# Nanobody recognition of the surface loops of a RidA family protein

A phenylalanine near the amino terminus gave the site its most distinctive feature: an aromatic ring among loops rich in proline and small residues. The target was a bacterial RidA family protein, and the binder was a nanobody. All structures and binding effects described here were inferred by computation, and none was observed experimentally.

Target sequence: MQTIFTPNGPAPAGHYSQAVVHQGIVYVAGQLPFDPKDPETLPNDPGEQTRNALNNVRAILEAAGSSLSQVLQMTIYVTDIDHWPAVNTAYADIMGDHRPARAVVPVRDLKSGCLLEVQVIAAT

Starting nanobody: QLQLVESGGGLVQAGGSMRLSCAASGSFTLDYGGWHRQAPGKQRELVAAIHLDQSGADDSVKGRFTISRDNTKNTVYLQMNSLKVEDTAVYYCARYEDGGKYTVYWGQGTQVTVSS

Modelled complex:
Amino acid sequence: MQTIFTPNGPAPAGHYSQAVVHQGIVYVAGQLPFDPKDPETLPNDPGEQTRNALNNVRAILEAAGSSLSQVLQMTIYVTDIDHWPAVNTAYADIMGDHRPARAVVPVRDLKSGCLLEVQVIAAT
Amino acid sequence: QLQLVESGGGLVQAGGSMRLSCAASGSFTLDYGGWHRQAPGKQRELVAAIHLDQSGADDSVKGRFTISRDNTKNTVYLQMNSLKVEDTAVYYCARYEDGGKYTVYWGQGTQVTVSS
């Protein structure tokens, strides 16, 4: 079992790893749309937040020897289902032709007013 | 009450080396910390981060800058080698905390000036 750390994703600030790799599978911690270069910056737009969160997933997957095209399962937590059209547009643009198993789950408040969080399982 | 105190900055010639230090006050540890920098007219940006026994540097300084932590866990260092004029900035120590909000505690900053 291997833990993953990259400065290209938001640094963990608690008792968790950015990802864990075991037997060819990458388990990515839930990614919020913070910019790892300026962790206090949070865009207001749900589409832009989606791009940030997926860019964080991409950076962590690459550090684990994986990629967005190797995502097996994608769970998207949204604080309001009314954000989903904008989230889905940005998601589809980033993921391109790759269509992983996907769930969209409405939730209550996320940290710091984030509108979404993305949790990913991927192959190496 | 957290206070972060940076030291070690100053003037250095291009190609030179410099080591920055950051000490945390009280009972706080720097297990989850980093260094950021801000050049004149630019946004503050990440330089390097540390999470317990793991660390990494931003691509812009990878291979040249190394973050490390003292065994006492109250001090974090940034070793800067092969310095370039573009590394000129105020360098800020940071402590990251997840207490239900992602919070960054900043030091006062230390100036690093790289002359050609």
């Amino acid at each position: 079992m291997q833990t993953i750390f990259t400065p290209n994703g938001p640094a963990p600030a608690g008792h968790y790893s950015q990802a864990v790799v075991h037997q060819g599978i990458v388990y990515v911690a839930g990614q919020l749309p913070f910019d790892p270069k300026d962790p206090e910056t949070l865009p207001n737009d749900p589409g832009e937040q989606t791009r940030n969160a997926l860019n964080n997933v991409r950076a962590i997957l690459e550090a684990a020897g994986s990629s967005l095209s190797q995502v097996l399962q994608m769970t998207i937590y949204v604080t309001d289902i009314d954000h989903w059209p904008a989230v889905n547009t940005a998601y589809a643009d980033i993921m391109g032709d790759h269509r992983p198993a996907r769930a969209v789950v409405p939730v209550r408040d996320l940290k710091s007013g984030c509108l979404l969080e993305v949790q990913v399982i991927a192959a190496t | 009450q957290l206070q972060l105190v940076e030291s070690g900055g100053g003037l250095v010639q291009a190609g030179g080396s410099m080591r920055l230090s950051c000490a945390a006050s009280g009972s706080f540890t720097l297990d989850y910390g980093g260094w950021h920098r801000q050049a004149p007219g630019k946004q503050r940006e990440l330089v390097a981060a540390i999470h317990l026994d793991q660390s990494g540097a931003d691509d812009s300084v990878k291979g040249r800058f190394t973050i490390s932590r003292d065994n006492t866990k109250n001090t974090v260092y940034l070793q800067m080698n092969s310095l370039k004029v573009e590394d000129t900035a105020v360098y800020y120590c940071a402590r990251y905390e997840d207490g239900g909000k992602y919070t960054v505690y900043w030091g006062q900053g230390t100036q690093v000036t790289v002359s050609s």

Numbering is sequential along each chain and follows no antibody scheme. All substitutions were in the binder, and target residues are identified as such. Each trial modified the running best, initially the starting nanobody, and only predicted improvements were carried forward.

## CDR2 and CDR3 against the target loops

The first trial combined p.His51Gly and p.Val104His. In CDR2, His51 had lain against target Phe5 and Pro12 and hydrogen-bonded to the backbone of target Gly14 and Tyr16; in CDR3, Val104 had rested on target Pro39. The variant's predicted grip was looser than before. No reliable pose emerged, although glycine necessarily removed the ring that had filled position 51.

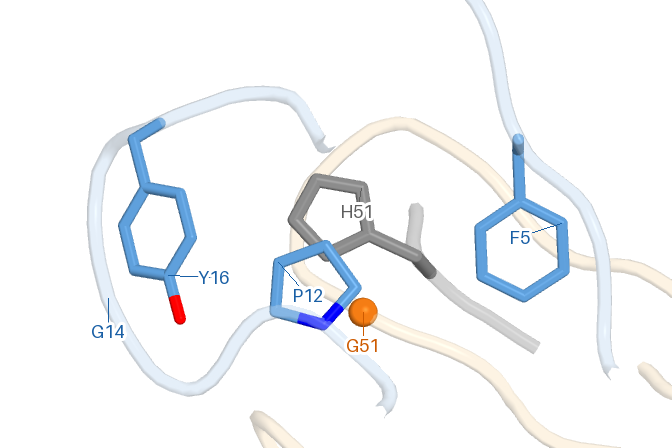
Close-up of p.His51Gly, with the old side chain gray, the new residue orange, and target Phe5, Pro12, Gly14 and Tyr16 blue. The close-ups each come from a single predicted structure, whose polar contacts are dashed; a bond that most other predictions lack is treated as absent in the text.

The same histidine was replaced in p.His51Tyr, alongside p.Tyr102Ile. Tyr102 of CDR3 had contacted target Ala13, Phe34 and Pro39 and hydrogen-bonded to the backbone of target Ala11. When the pair was modeled, the complex was destabilized. Its geometry was uncertain, but tyrosine may have been too long at 51, or isoleucine too short at 102.

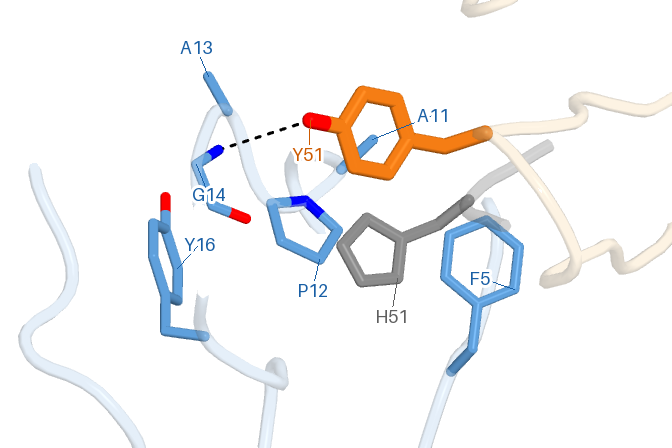
The p.His51Tyr substitution beside target Phe5, Pro12, Gly14 and Tyr16.

Next, p.Ala49Tyr and p.Ser55Ile enlarged CDR2 residues that had grazed target Phe5, with Ala49 also near target Ala11. The prediction was reduced binding. Crowding was a possible cause, though no dependable structure was available to show it.

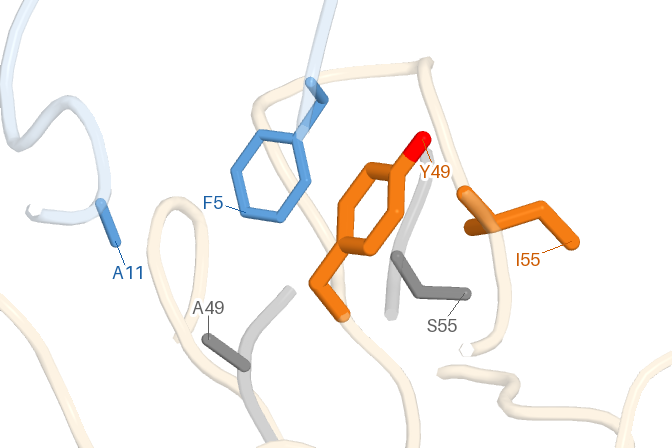
The p.Ala49Tyr and p.Ser55Ile substitutions near target Phe5 and Ala11.

In CDR3, p.Glu97Leu changed a residue skimming target Ala13, while p.Tyr102Met removed the ring lying against target Phe34 and Pro39. The computed affinity trailed that of the running best. The contacts remained unresolved; flexible methionine may have been a poor replacement for a flat, hydrogen-bonding side chain.

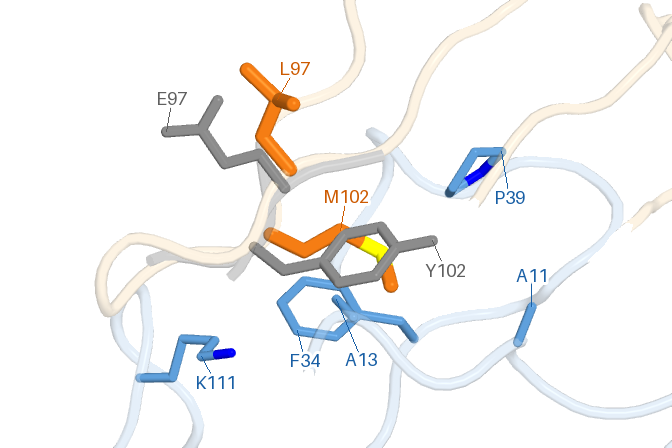
The p.Tyr102Met and p.Glu97Leu substitutions with target Ala11, Ala13, Phe34 and Pro39.

The pairing of p.Tyr102Ile with p.Val104Leu altered residues that had both leaned on target Pro39. The predicted verdict was an impaired binder. It could not be placed with confidence, but the result suggested that hydrophobicity alone did not satisfy this patch.

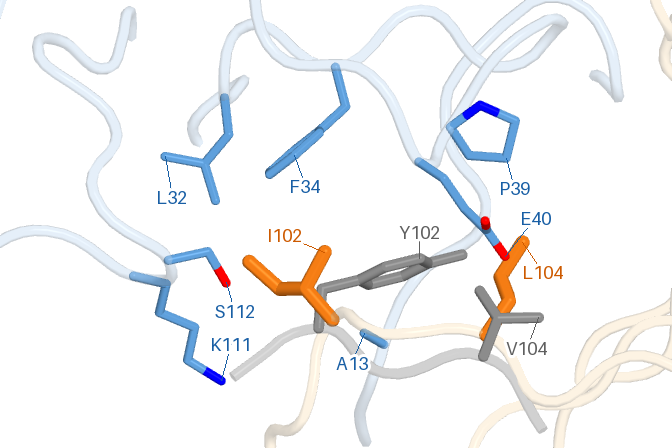
The p.Tyr102Ile and p.Val104Leu substitutions facing target Ala13, Phe34, Pro39 and Glu40.

## The CDR2 rim and the surroundings of target Ala13

The substitutions p.Gly56Met and p.Asp58Gln replaced a glycine bordering target Phe5 and Pro7 and an aspartate salt-bridged to target Lys37. The modeled grip was about as tight as before. Met56 settled against target Phe5, Thr6 and Pro7, whereas Gln58 only brushed target Pro7 and Asn8. The added packing perhaps offset the loss of the salt bridge and of framework His36's contact with target Pro39.

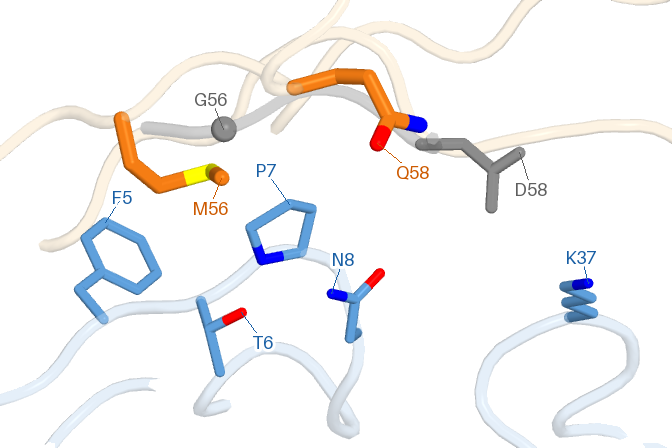
The p.Gly56Met and p.Asp58Gln substitutions with target Phe5 through Asn8 and Lys37.

In CDR3, p.Tyr96Ala accompanied p.Asp98Met. Tyr96 had covered target Ala11 and Ala13; Asp98 had met target Ala13 through packing and a backbone hydrogen bond, and had formed a salt bridge with target Lys111. The modeled complex was destabilized. Without a trustworthy pose, the missing ring and the missing charge were both plausible causes.

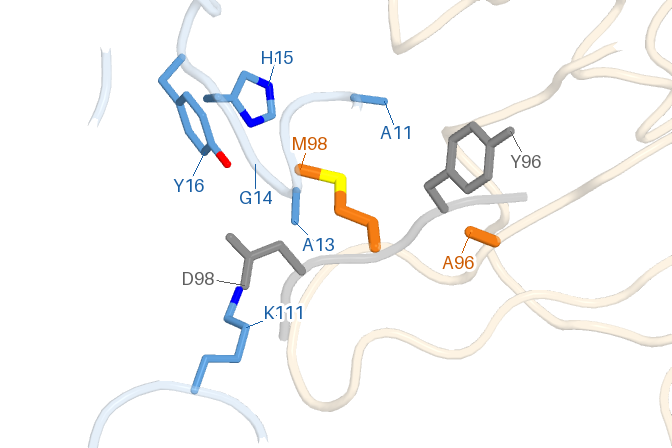
The p.Asp98Met and p.Tyr96Ala substitutions beside target Ala11, Ala13 and Lys111.

With p.Tyr32Gly and p.Ser55Arg, a CDR1 ring lying over target Ala13 and Gly14 was removed and a residue bordering target Phe5 was lengthened. The prediction was essentially unchanged binding. Gly32 made no lasting contact, and Arg55 stayed marginal. Hydrogen bonds to the backbone of target Ala13 and Tyr16 disappeared, possibly offset by a new one between the binder's Tyr102 backbone and target Ser112.

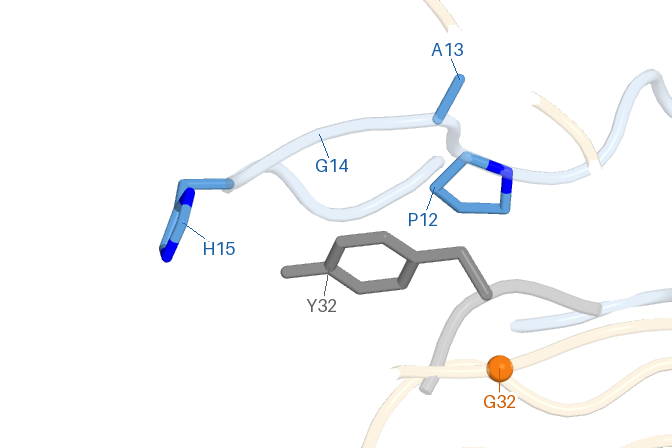
The p.Tyr32Gly substitution beside target Pro12 through His15.

The neighboring substitutions p.Ser55Phe and p.Gly56Arg added bulk where the binder had lightly touched target Phe5 and Pro7. The expected affinity fell below that of the running best. No clear pose resulted; since each position had accepted a larger residue before, these particular side chains or their combination may have been responsible.

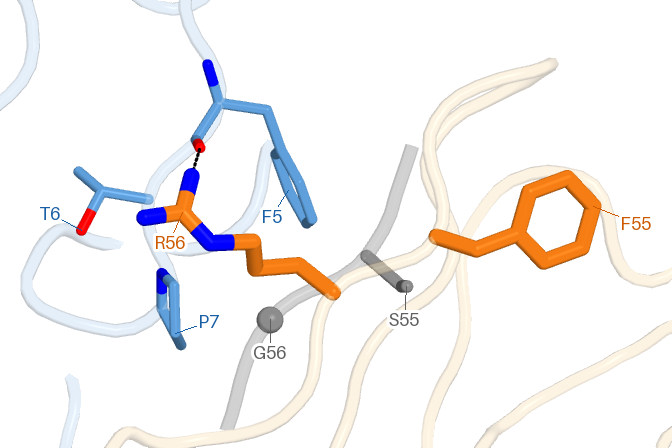
The p.Gly56Arg and p.Ser55Phe substitutions near target Phe5, Thr6 and Pro7.

Then p.Glu97Ile, at the edge of target Ala13, was coupled with p.Tyr102Met, which again removed the ring beside target Phe34 and Pro39. The computed verdict was an impaired binder. Its placement was uncertain, but the recurring decline whenever Tyr102 was replaced implicated the tyrosine.

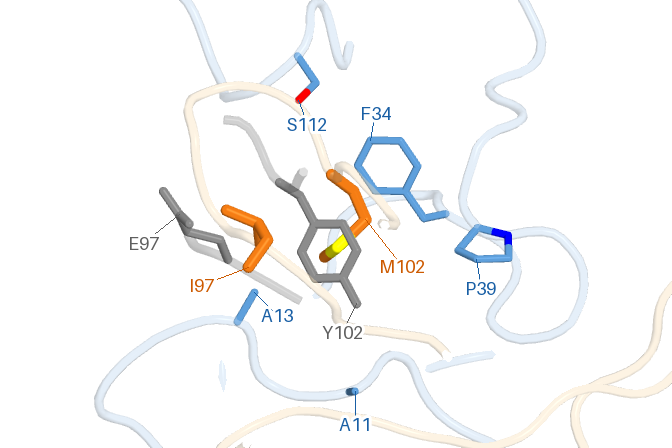
The p.Tyr102Met and p.Glu97Ile substitutions with target Ala13, Phe34 and Pro39.

## The flanks at target Phe5 and Lys111

The substitutions p.Ala49Ser and p.Gly100Pro changed peripheral residues, Ala49 near target Phe5 and Ala11 and Gly100 of CDR3 near target Lys111. The predicted grip was tighter than before, and both entered the running best. Ser49 remained peripheral, while the backbones of Pro100 and Tyr102 gained hydrogen bonds to target Ser112. Proline may have stiffened CDR3 in a suitable shape, although its effect was not isolated.

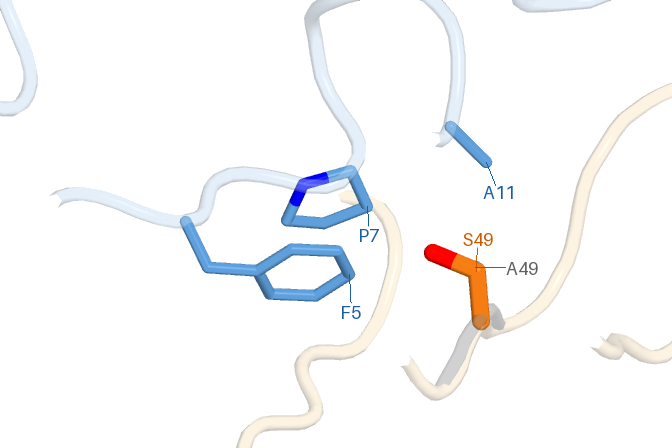
The p.Ala49Ser substitution near target Phe5, Pro7 and Ala11.

On that background came p.Ile50Trp and p.His51Thr. Ile50 had scarcely reached target Phe5, whereas His51 had bonded to the backbone of target Gly14 and Tyr16. The modeled complex was stabilized, and both substitutions were kept. Thr51 still met target Phe5 and Pro12 but lacked those bonds, and Trp50 made little contact. Binder Tyr32 gained packing with target Pro12, and binder Tyr102 with target Lys111, suggesting an indirect adjustment of fit.

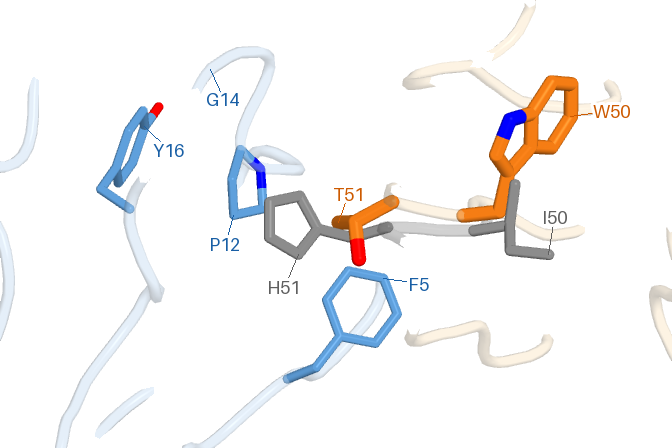
The p.His51Thr and p.Ile50Trp substitutions with target Phe5, Pro12, Gly14 and Tyr16.

Next, p.Ser49Arg enlarged a residue grazing target Phe5, Pro7 and Ala11, and p.Asp98Glu lengthened the salt-bridge partner of target Lys111. The prediction was greatly reduced binding. No credible pose was found; arginine may have lacked room, or glutamate may have misplaced the conserved charge.

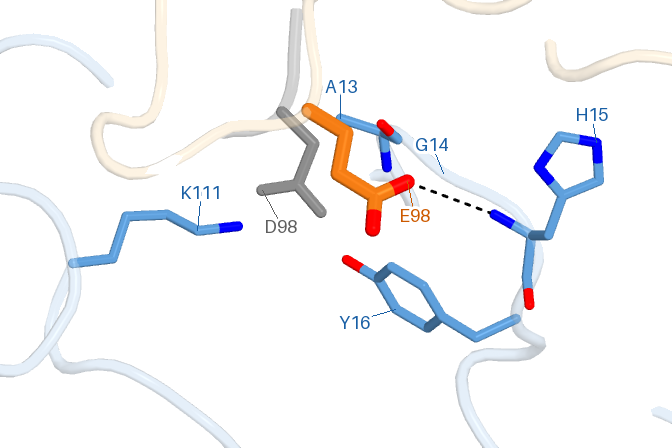
The p.Asp98Glu substitution beside target Ala13 through Tyr16 and Lys111.

In another trial, p.Tyr32Trp joined p.Glu97Thr. Tyr32 had spanned target Pro12 through Gly14, bonding to the glycine's backbone, while Glu97 had skimmed target Ala13. The computed affinity trailed that of the running best. Trp32 kept those contacts and added a hydrogen bond to the backbone of target Pro12, while Thr97 stayed marginal. Binder Asp98 lost its backbone bond to target Ala13, but the contacts did not clearly explain the decline.

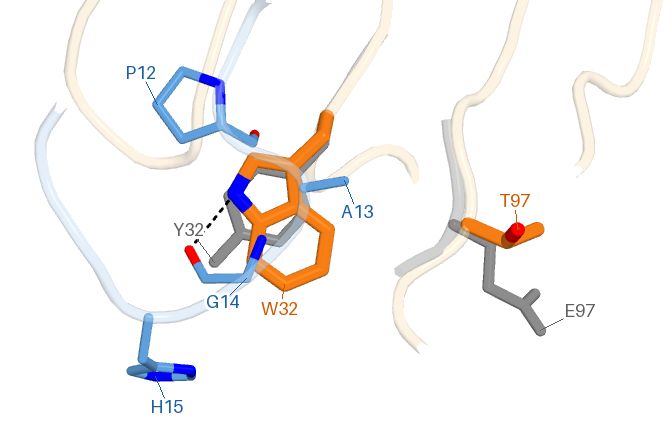
The p.Tyr32Trp and p.Glu97Thr substitutions along target Pro12 through His15.

The substitution p.Leu30Phe, at a CDR1 position without stable target contact, accompanied p.Thr51His, where threonine had met target Phe5 and Pro12. The predicted verdict was a roughly equivalent binder, so Thr51 stayed. Phe30 remained unengaged, and His51 recovered its bonds to target Gly14 and Tyr16, perhaps balanced by contacts that other residues lost with target Pro12, Ala13 and Lys111.

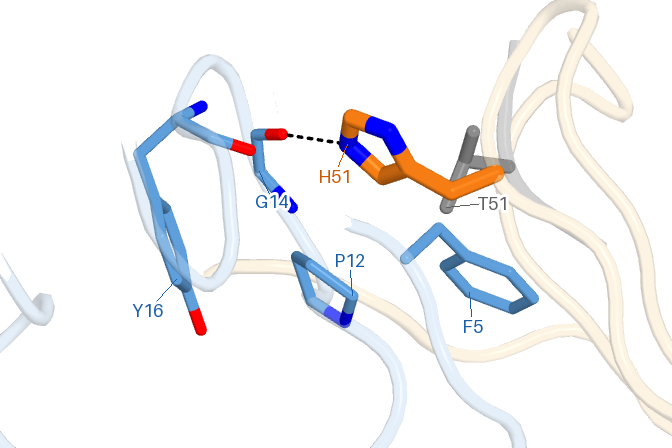
The p.Thr51His substitution among target Phe5, Pro12, Gly14 and Tyr16.

The pair p.Ser49Ala and p.Pro100Tyr replaced the serine bordering target Phe5, Pro7 and Ala11 and the proline bonded to the backbone of target Ser112. The modeled grip was looser than before. Ala49 stayed peripheral, and Tyr100 merely brushed target Lys111 without the backbone bond, consistent with proline having organized the loop.

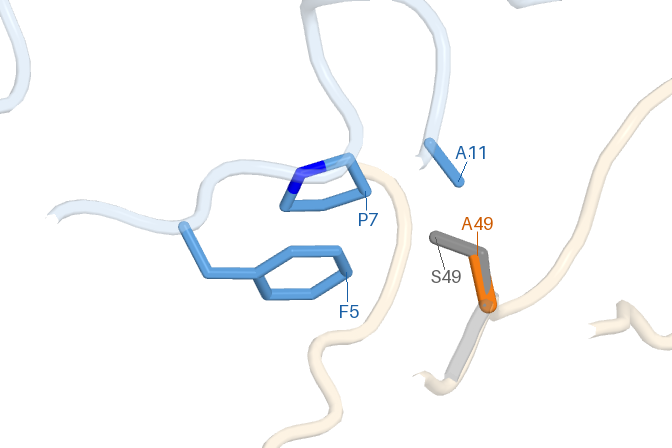
The p.Ser49Ala substitution near target Phe5, Pro7 and Ala11.

That serine was changed again in p.Ser49Val, together with p.Asp98Trp at the aspartate engaging target Ala13 and Lys111. The modeled complex was strongly destabilized. Val49 pressed against target Phe5 and Pro7, and Trp98 against target Ala13, Leu32, Phe34 and Lys111. However, the aspartate's salt bridge and backbone bond vanished, and binder Tyr102 lost its packing with target Ala13 and Lys111. The added hydrophobic contact apparently could not compensate.

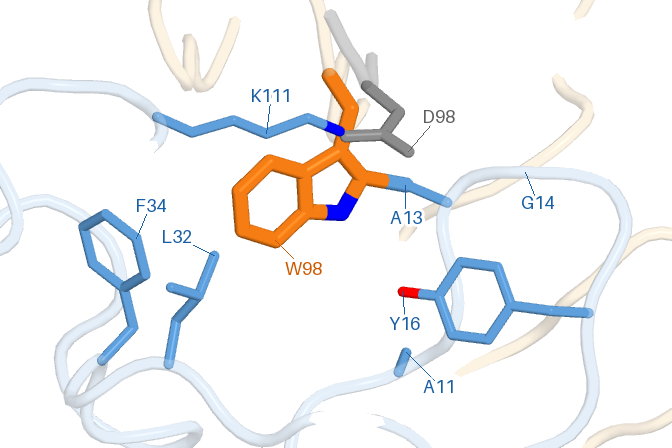
The p.Asp98Trp substitution with target Ala13, Leu32, Phe34 and Lys111.

The substitution p.Gln54Asn shortened a CDR2 residue that had hydrogen-bonded to target Thr3 and rested on target Phe5, while p.Asp98Gln neutralized the partner of target Lys111. The predicted affinity fell far below that of the running best. Asn54 retained only the packing, and Gln98 bonded to the backbone of target Gly14 but formed no salt bridge. Either polar loss could have contributed.

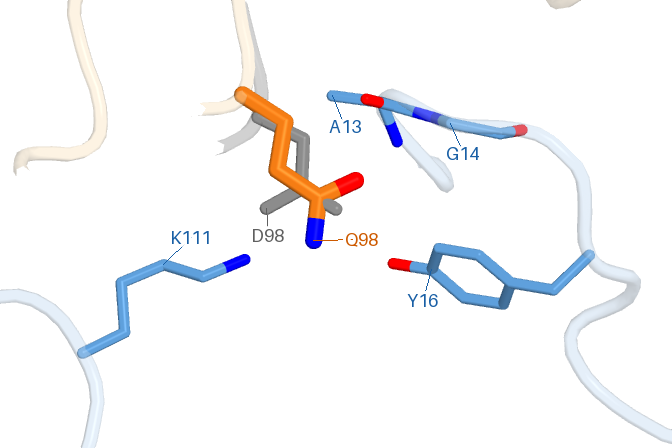
The p.Asp98Gln substitution beside target Ala13, Gly14, Tyr16 and Lys111.

The reversions p.Ser49Ala and p.Thr51His were then combined, where serine had grazed target Phe5, Pro7 and Ala11 and threonine had met target Phe5 and Pro12. The prediction was enhanced binding, and both were retained. His51 again bonded to the backbone of target Gly14 and Tyr16, and framework Leu46 gained a backbone bond with target Lys37. Neither reversion had brought a gain with its earlier partner, so the benefit probably depended on context.

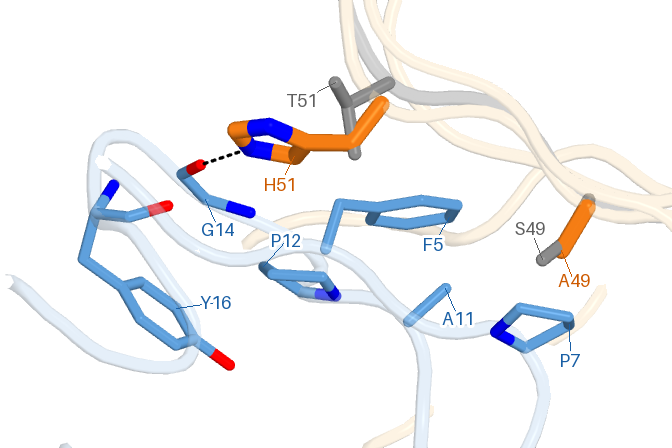
The p.Thr51His and p.Ser49Ala substitutions with target Phe5, Pro7, Pro12, Gly14 and Tyr16.

## The interface as a whole

This variant was the overall best: QLQLVESGGGLVQAGGSMRLSCAASGSFTLDYGGWHRQAPGKQRELVAAWHLDQSGADDSVKGRFTISRDNTKNTVYLQMNSLKVEDTAVYYCARYEDGPKYTVYWGQGTQVTVSS

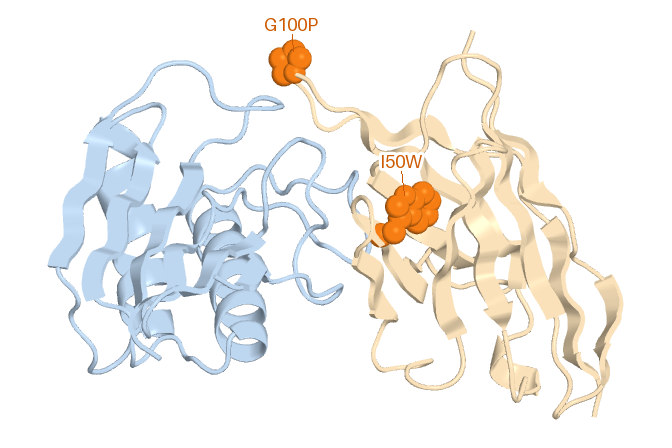
The final complex, with the target pale blue, the binder pale orange and side chains differing from the start as orange spheres.

Only p.Ile50Trp and p.Gly100Pro distinguished it from the starting nanobody, yet its predicted binding was far better, with moderate confidence in the modeled interface. Because substitutions came in pairs, preferences at individual positions remained inferences.

The predictions favored a CDR3 with aromatic Tyr102 against target Ala13, Phe34, Pro39 and Lys111, rigid Pro100 bonded to the backbone of target Ser112, and short, acidic Asp98 beside target Ala13 and Gly14. The aspartate's salt bridge was absent from the final model, so its size may have mattered as much as its charge. In CDR2 they favored a small residue at 49, tryptophan at 50, and histidine or threonine at 51 against target Phe5 and Pro12. Binder Gln54, Tyr96, Val104 and Trp106 completed the interface at target Thr3, Ala11, Pro39 and Glu40, respectively. The predictions argued against replacing Asp98 or Tyr102, placing bulky residues at 49, or trading established polar contacts in CDR3 for more hydrophobic surface.